# A nanobody against a Halococcus cupin

The starting design is a nanobody (VHH) that reaches its target, a cupin from Halococcus, with all three CDR loops. The structures and binding effects described here are all computed and would need testing by experiment.

Target: MSQRTEALLRRADGIEYEPVDAADGLEKGVLVDEARGAPNFAIRRFTLAAGGDVPKHTNEVEHEQYVLSGEYTVGIGDEEHTVSAGDSLLIPAGVVHWYRNEGEQEGAFICAVPNGDDAIELEE

Starting design: DVQLVESGGGLVQPGGSLRLSCAYSGSGLTLIRADWYRQAPGKERELVAGILVDILGGADSTNYADSVKGRFTISRDSAKNTVYLQMNSLKPEDTAVYYCNADMANPEVLDEYWGQGTQVTVSS

Numbering is sequential along each chain, without an antibody scheme. In CDR1, Thr30 rests on target Ala22 and Pro55, and Ile32 on target His57. In CDR2, Leu52 meets target Glu60, Ile55 lies against target Ala22, Pro55 and His57, and Leu56 against target Phe46. CDR3 runs along target Lys56, placing Pro107 on target Trp98 and Glu108 in a salt bridge with target Arg100.

All substitutions are in the binder, and each design is built on and compared with the best so far, called the template.

## 1. I32L and L52I

Together, I32L and L52I are predicted to impair binding. The template's Ile32 packs on target His57 and its Leu52 on target Glu60, but this design has no reliable pose. Both substitutions only move a side-chain branch, suggesting that shape matters at one or both sites.

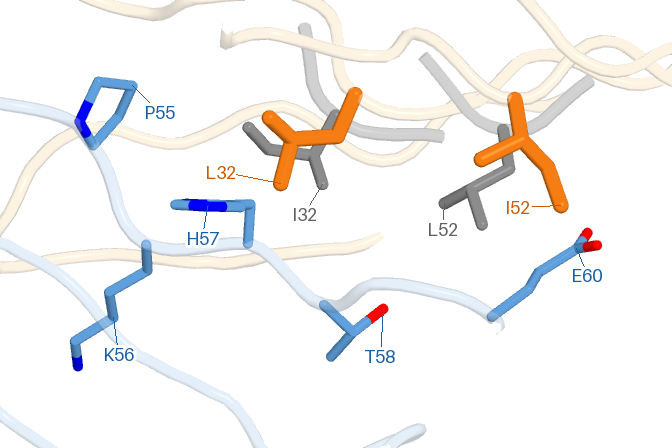
L52I and I32L near target His57 and Glu60, with old side chains gray, new ones orange and target residues blue. In every panel, a dashed line is a polar contact in that particular model; the discussion ignores those that don't recur across predictions.

## 2. A105Q and V109D

Predicted affinity falls sharply with A105Q and V109D. In CDR3, Ala105 rests on target Lys56 and Val109 grazes it. An aspartate might be expected to suit that lysine, but no dependable pose emerges to show what either substitution does.

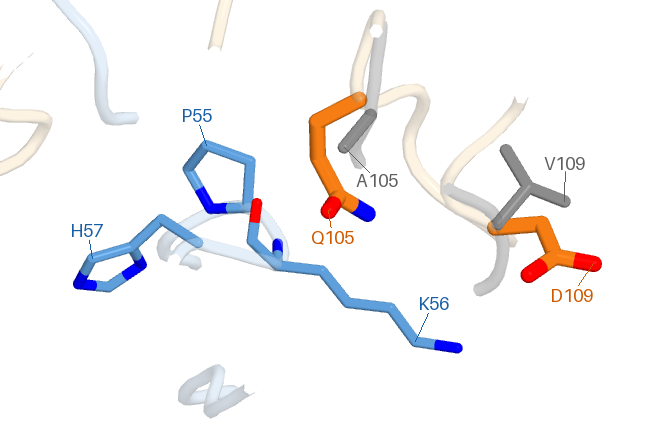
A105Q and V109D laid onto the template's pose, beside target Pro55, Lys56 and His57.

## 3. G57R

G57R is predicted to be strongly deleterious. Gly57 in CDR2 only brushes target Val20 and Lys28, and the new placement is uncertain. The loop may need glycine's flexibility, or arginine may be repelled by the lysine.

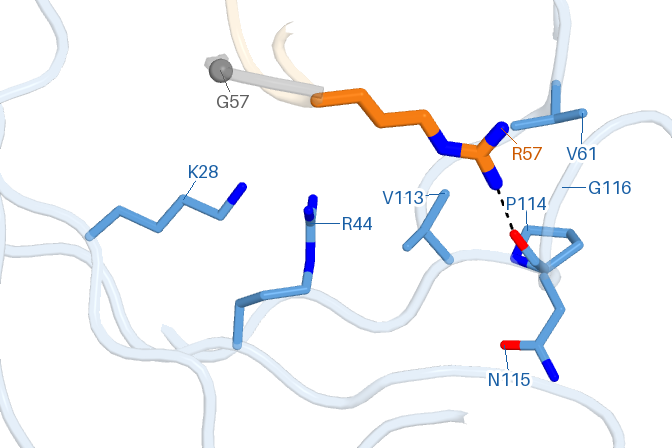
G57R with target Lys28, Arg44 and Asn115.

## 4. N106I

N106I brings a large predicted loss. Asn106 forms a backbone-to-backbone hydrogen bond with target Lys56, and the isoleucine design finds no convincing pose. Isoleucine has the same backbone atoms, so its branched side chain may disfavor the conformation that bond requires.

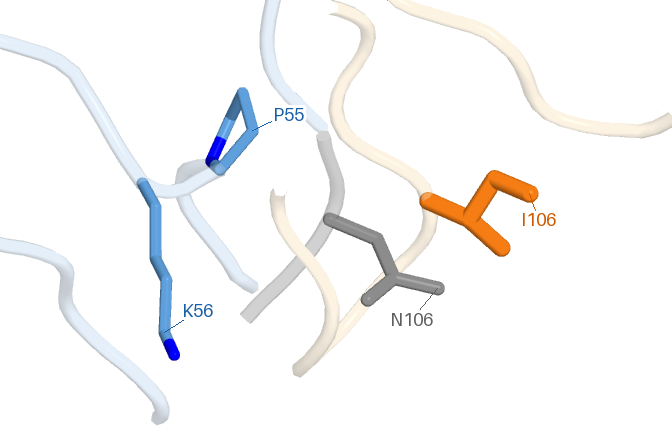
N106I laid onto the template's pose, beside target Pro55 and Lys56.

## 5. G58E

G58E is predicted to improve binding and becomes the template. Gly58 grazes target Lys28, while the glutamate also lightly touches Arg44 and its neighbors, a basic patch that may suit an acid.

The pose shifts. Binder Asp54 gains a salt bridge with target Lys28, and Leu56 moves its backbone hydrogen bond from target Lys28 to Arg44 and packs on target His57. Leu52 leaves target Glu60, and Leu110 leaves target Val96. The benefit may come from this rearrangement.

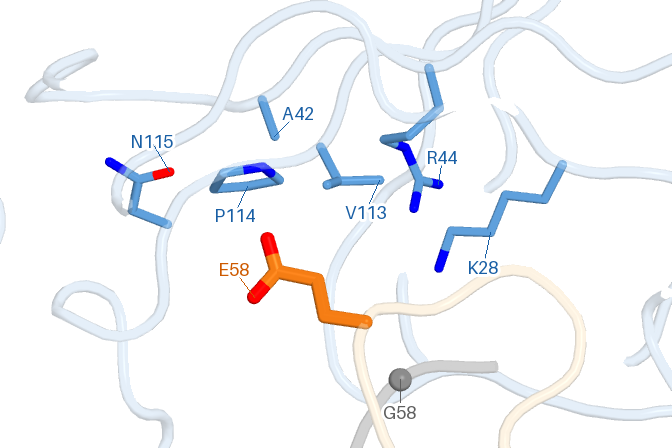
G58E with target Lys28, Ala42, Arg44 and Asn115.

## 6. A105Y and L110K

With A105Y and L110K, the design underperforms badly in silico. Ala105 skims target Pro55 and Lys56, and Leu110 packs on that lysine. With no trustworthy new pose, crowding by tyrosine and repulsion between lysines are both possible.

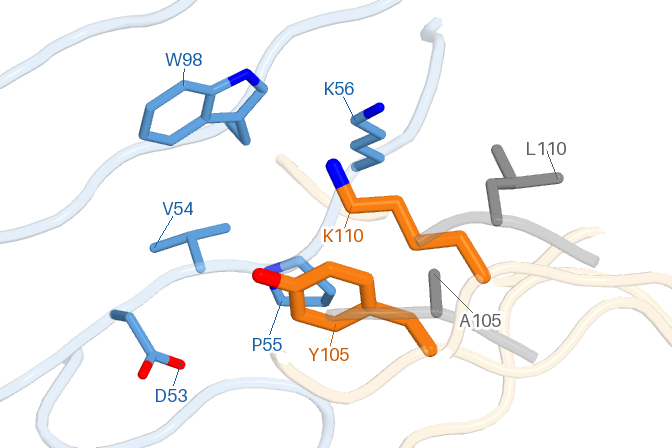
A105Y and L110K laid onto the template's pose, near target Pro55, Lys56 and Trp98.

## 7. D54N, I55R and L110Y

Combining D54N, I55R and L110Y is predicted to impair binding severely, and the pose is unresolved. Asparagine lacks the charge for Asp54's salt bridge with target Lys28. Arginine puts a charge where Ile55 fits against target Ala22, Pro55 and His57, and tyrosine replaces the leucine on target Lys56. Any of these could contribute.

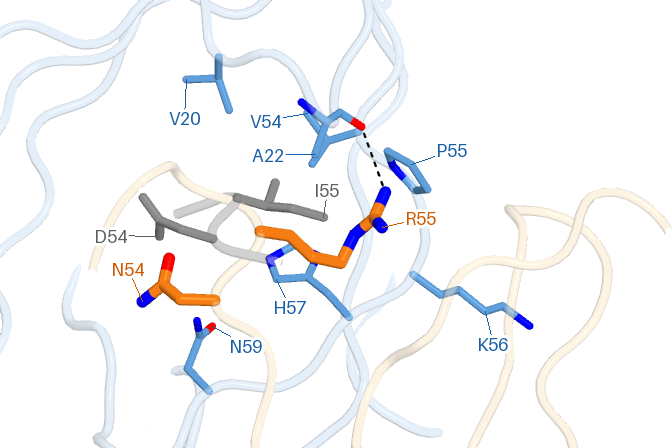
I55R and D54N with target Ala22, Pro55 and His57.

## 8. L110Y

L110Y alone gives a predicted loss. Tyrosine packs on target Lys56 as leucine does. Elsewhere, Ile32 gains target Pro55, and binder Glu58 forms a salt bridge with target Arg44 but nears the like-charged target Asp33. These mixed changes do not clearly explain the result, though the milder loss suggests that D54N or I55R adds harm in design 7.

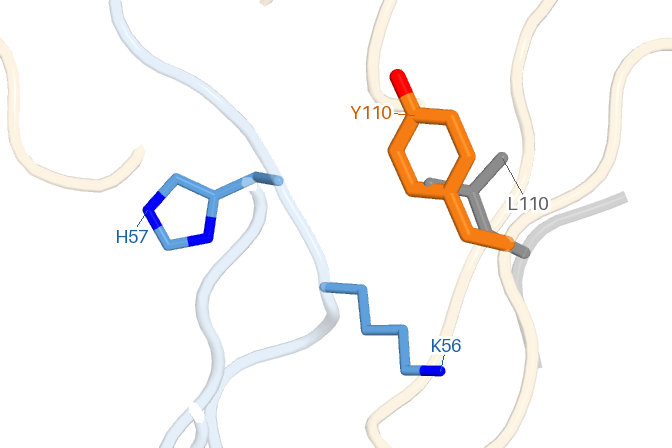
L110Y beside target Lys56 and His57.

## 9. I55R, G57L and P107L

Predicted affinity falls steeply with I55R, G57L and P107L, and no reliable pose remains. They disturb Ile55's packing around target Pro55, Gly57's backbone hydrogen bonds to target Lys28 and Arg44, and Pro107's seat on target Asp53, Trp98 and Arg100. Their effects cannot be separated.

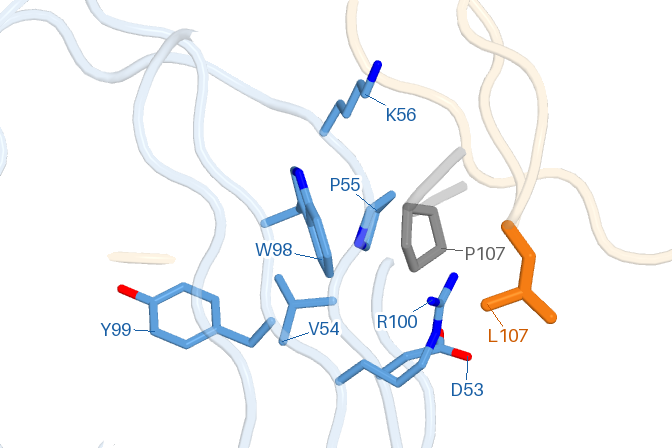
P107L laid onto the template's pose, near target Asp53, Trp98 and Arg100.

## 10. A34V and P107Y

The design carrying A34V and P107Y outperforms the template in silico and replaces it. Position 34 in CDR1 has no steady target contact before or after. Tyr107 keeps proline's partners, target Asp53, Trp98 and Arg100, and a broad ring plausibly suits tryptophan and arginine, although neither substitution is tested alone.

The pose shifts again. Thr30 gains a hydrogen bond to the backbone of target Ala22, Leu52 regains target Glu60, and Leu56 recovers its backbone bond to target Lys28. Lost are Asp54's salt bridge, Leu56's packing on target His57 and Gly57's bond to target Arg44.

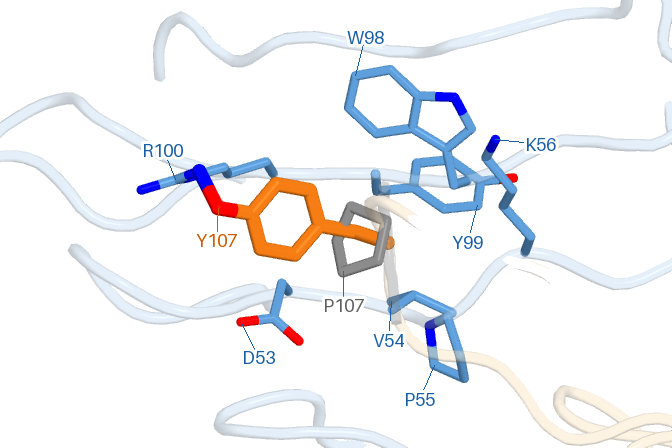
P107Y with target Asp53, Trp98 and Arg100.

## 11. E58G, E108R and V109T

E58G, E108R and V109T are jointly predicted to be beneficial, and all three enter the template. Restoring Gly58 gives up a salt bridge with target Lys28. Arg108 keeps the backbone hydrogen bond to target Lys56, and Thr109 grazes that lysine as valine does. Ile55 gains packing on target Pro55, but the contacts do not reveal which substitution helps.

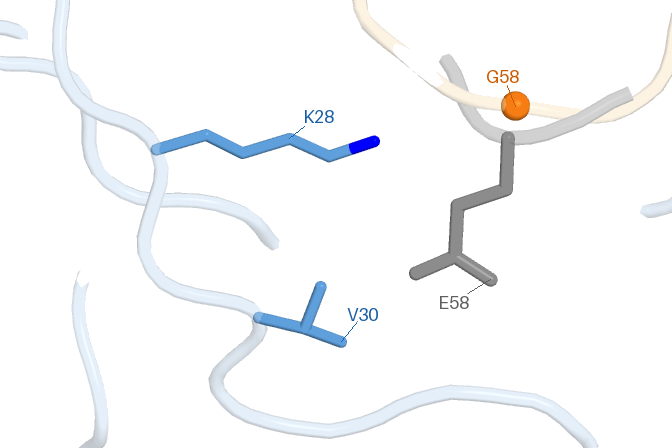
E58G near target Lys28 and Val30.

## 12. I55D

I55D causes a large predicted loss and leaves the placement uncertain. Isoleucine covers target Ala22, Pro55 and His57, a largely nonpolar surface that probably cannot repay the cost of stripping water from a charge. The losses with I55R fit that reading.

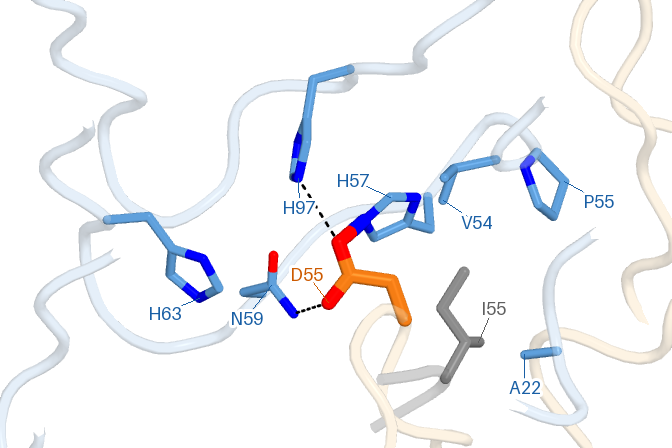
I55D with target Ala22, Pro55 and His57.

## 13. T30F, I32L and N106Q

Introducing T30F, I32L and N106Q is predicted to be highly deleterious, with no dependable pose. Phenylalanine lacks Thr30's hydroxyl for bonding to target Ala22, leucine reshapes the contact with target His57, and glutamine lengthens a residue paired with the backbone of target Lys56. No single cause can be assigned.

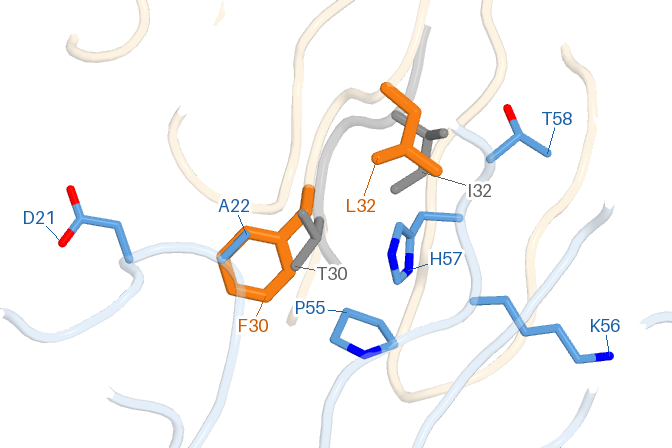
T30F and I32L near target Ala22, Pro55 and His57.

## 14. L56W, G57Y and L110M

With L56W, G57Y and L110M, predicted affinity falls. Trp56 keeps leucine's contacts with target Lys28 and Phe46, reaches others including Leu26 and Tyr99, and hydrogen-bonds to target His57. Where glycine only skims target Lys28, Tyr57 packs along target Pro19 to Asp21 and forms hydrogen bonds there. Met110 keeps target Lys56 but loses Val96. The added contacts do not explain the loss, though loop strain might.

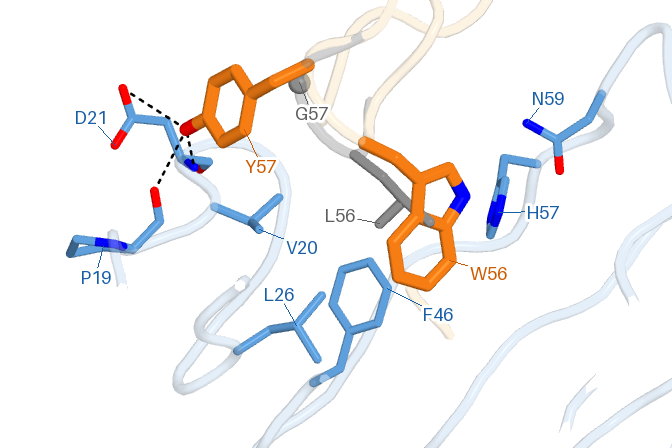
L56W and G57Y with target Pro19, Asp21, Leu26, Phe46 and His57.

## 15. G57V, G58R and Y107K

The design with G57V, G58R and Y107K underperforms by a wide margin in silico and has no convincing pose. Both glycines sit by target Lys28, where valine could stiffen the loop and arginine adds like charge. Lysine also removes the ring lying on target Trp98 and brings positive charge toward target Arg100.

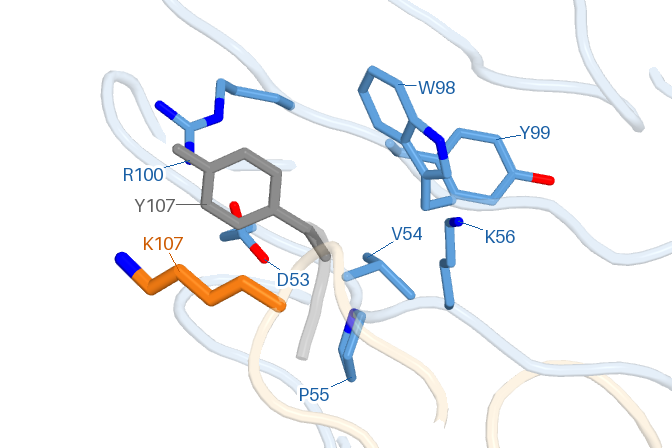
Y107K with target Asp53, Trp98 and Arg100.

## 16. I32E and L52Q

I32E and L52Q produce a large predicted loss. Glu32 still packs on target His57, and both new residues hydrogen-bond to target Thr58, but Leu52's packing on target Asn59 and Glu60 disappears. The new bonds may not compensate for burying polar groups, especially an acid near target Glu60.

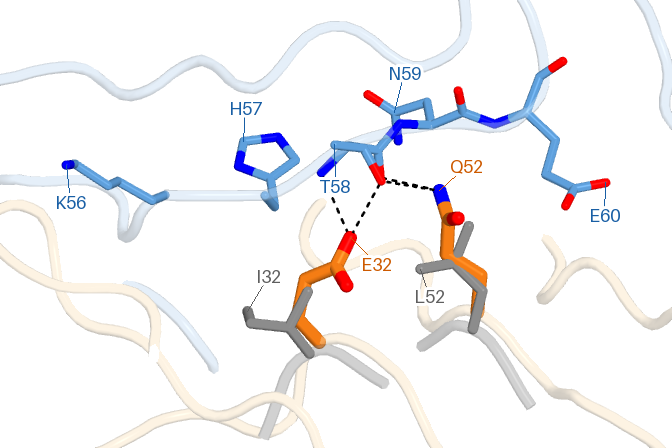
L52Q and I32E with target His57, Thr58, Asn59 and Glu60.

## The resulting design

Design 11 is the best overall, carrying A34V, P107Y, E108R and V109T, with Gly58 restored. It far outperforms the start in silico, although its modelled interface is only moderately certain.

Final sequence: DVQLVESGGGLVQPGGSLRLSCAYSGSGLTLIRVDWYRQAPGKERELVAGILVDILGGADSTNYADSVKGRFTISRDSAKNTVYLQMNSLKPEDTAVYYCNADMANYRTLDEYWGQGTQVTVSS

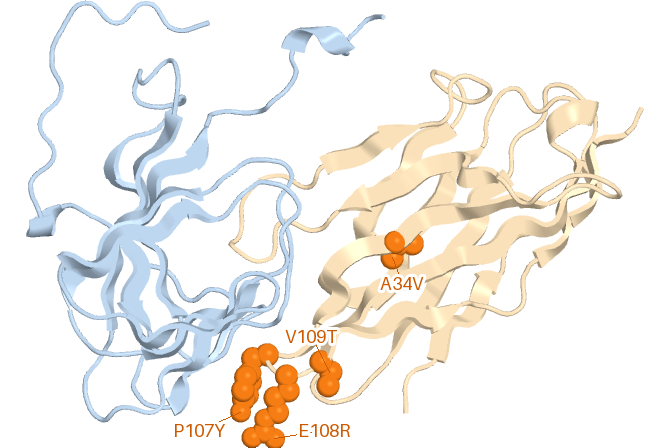
The final complex, with the target pale blue, the binder pale orange and side chains that differ from the start as orange spheres.

## What this target wants from a binder

The predictions favor nonpolar cover for target Ala22, Pro55 and His57, supplied by binder Ile55 and Ile32, with Thr30 adding a hydrogen bond. They favor leucines at binder positions 52, 56 and 110, against target Glu60, Phe46 and Lys56 respectively. In CDR3, the preferred arrangement has a small Ala105, backbone bonds from Asn106 and Arg108 to target Lys56, and an aromatic Tyr107 on target Trp98 and Arg100. Several of these preferences rest on combined substitutions.

Single substitutions give the clearest predicted warnings: avoid aspartate at binder position 55, arginine at 57, isoleucine at 106 and tyrosine at 110. Every design replacing Gly57 fares worse, whereas position 58 accepts glycine or glutamate depending on context. Extra bulk or hydrogen bonds alone do not ensure better predicted binding.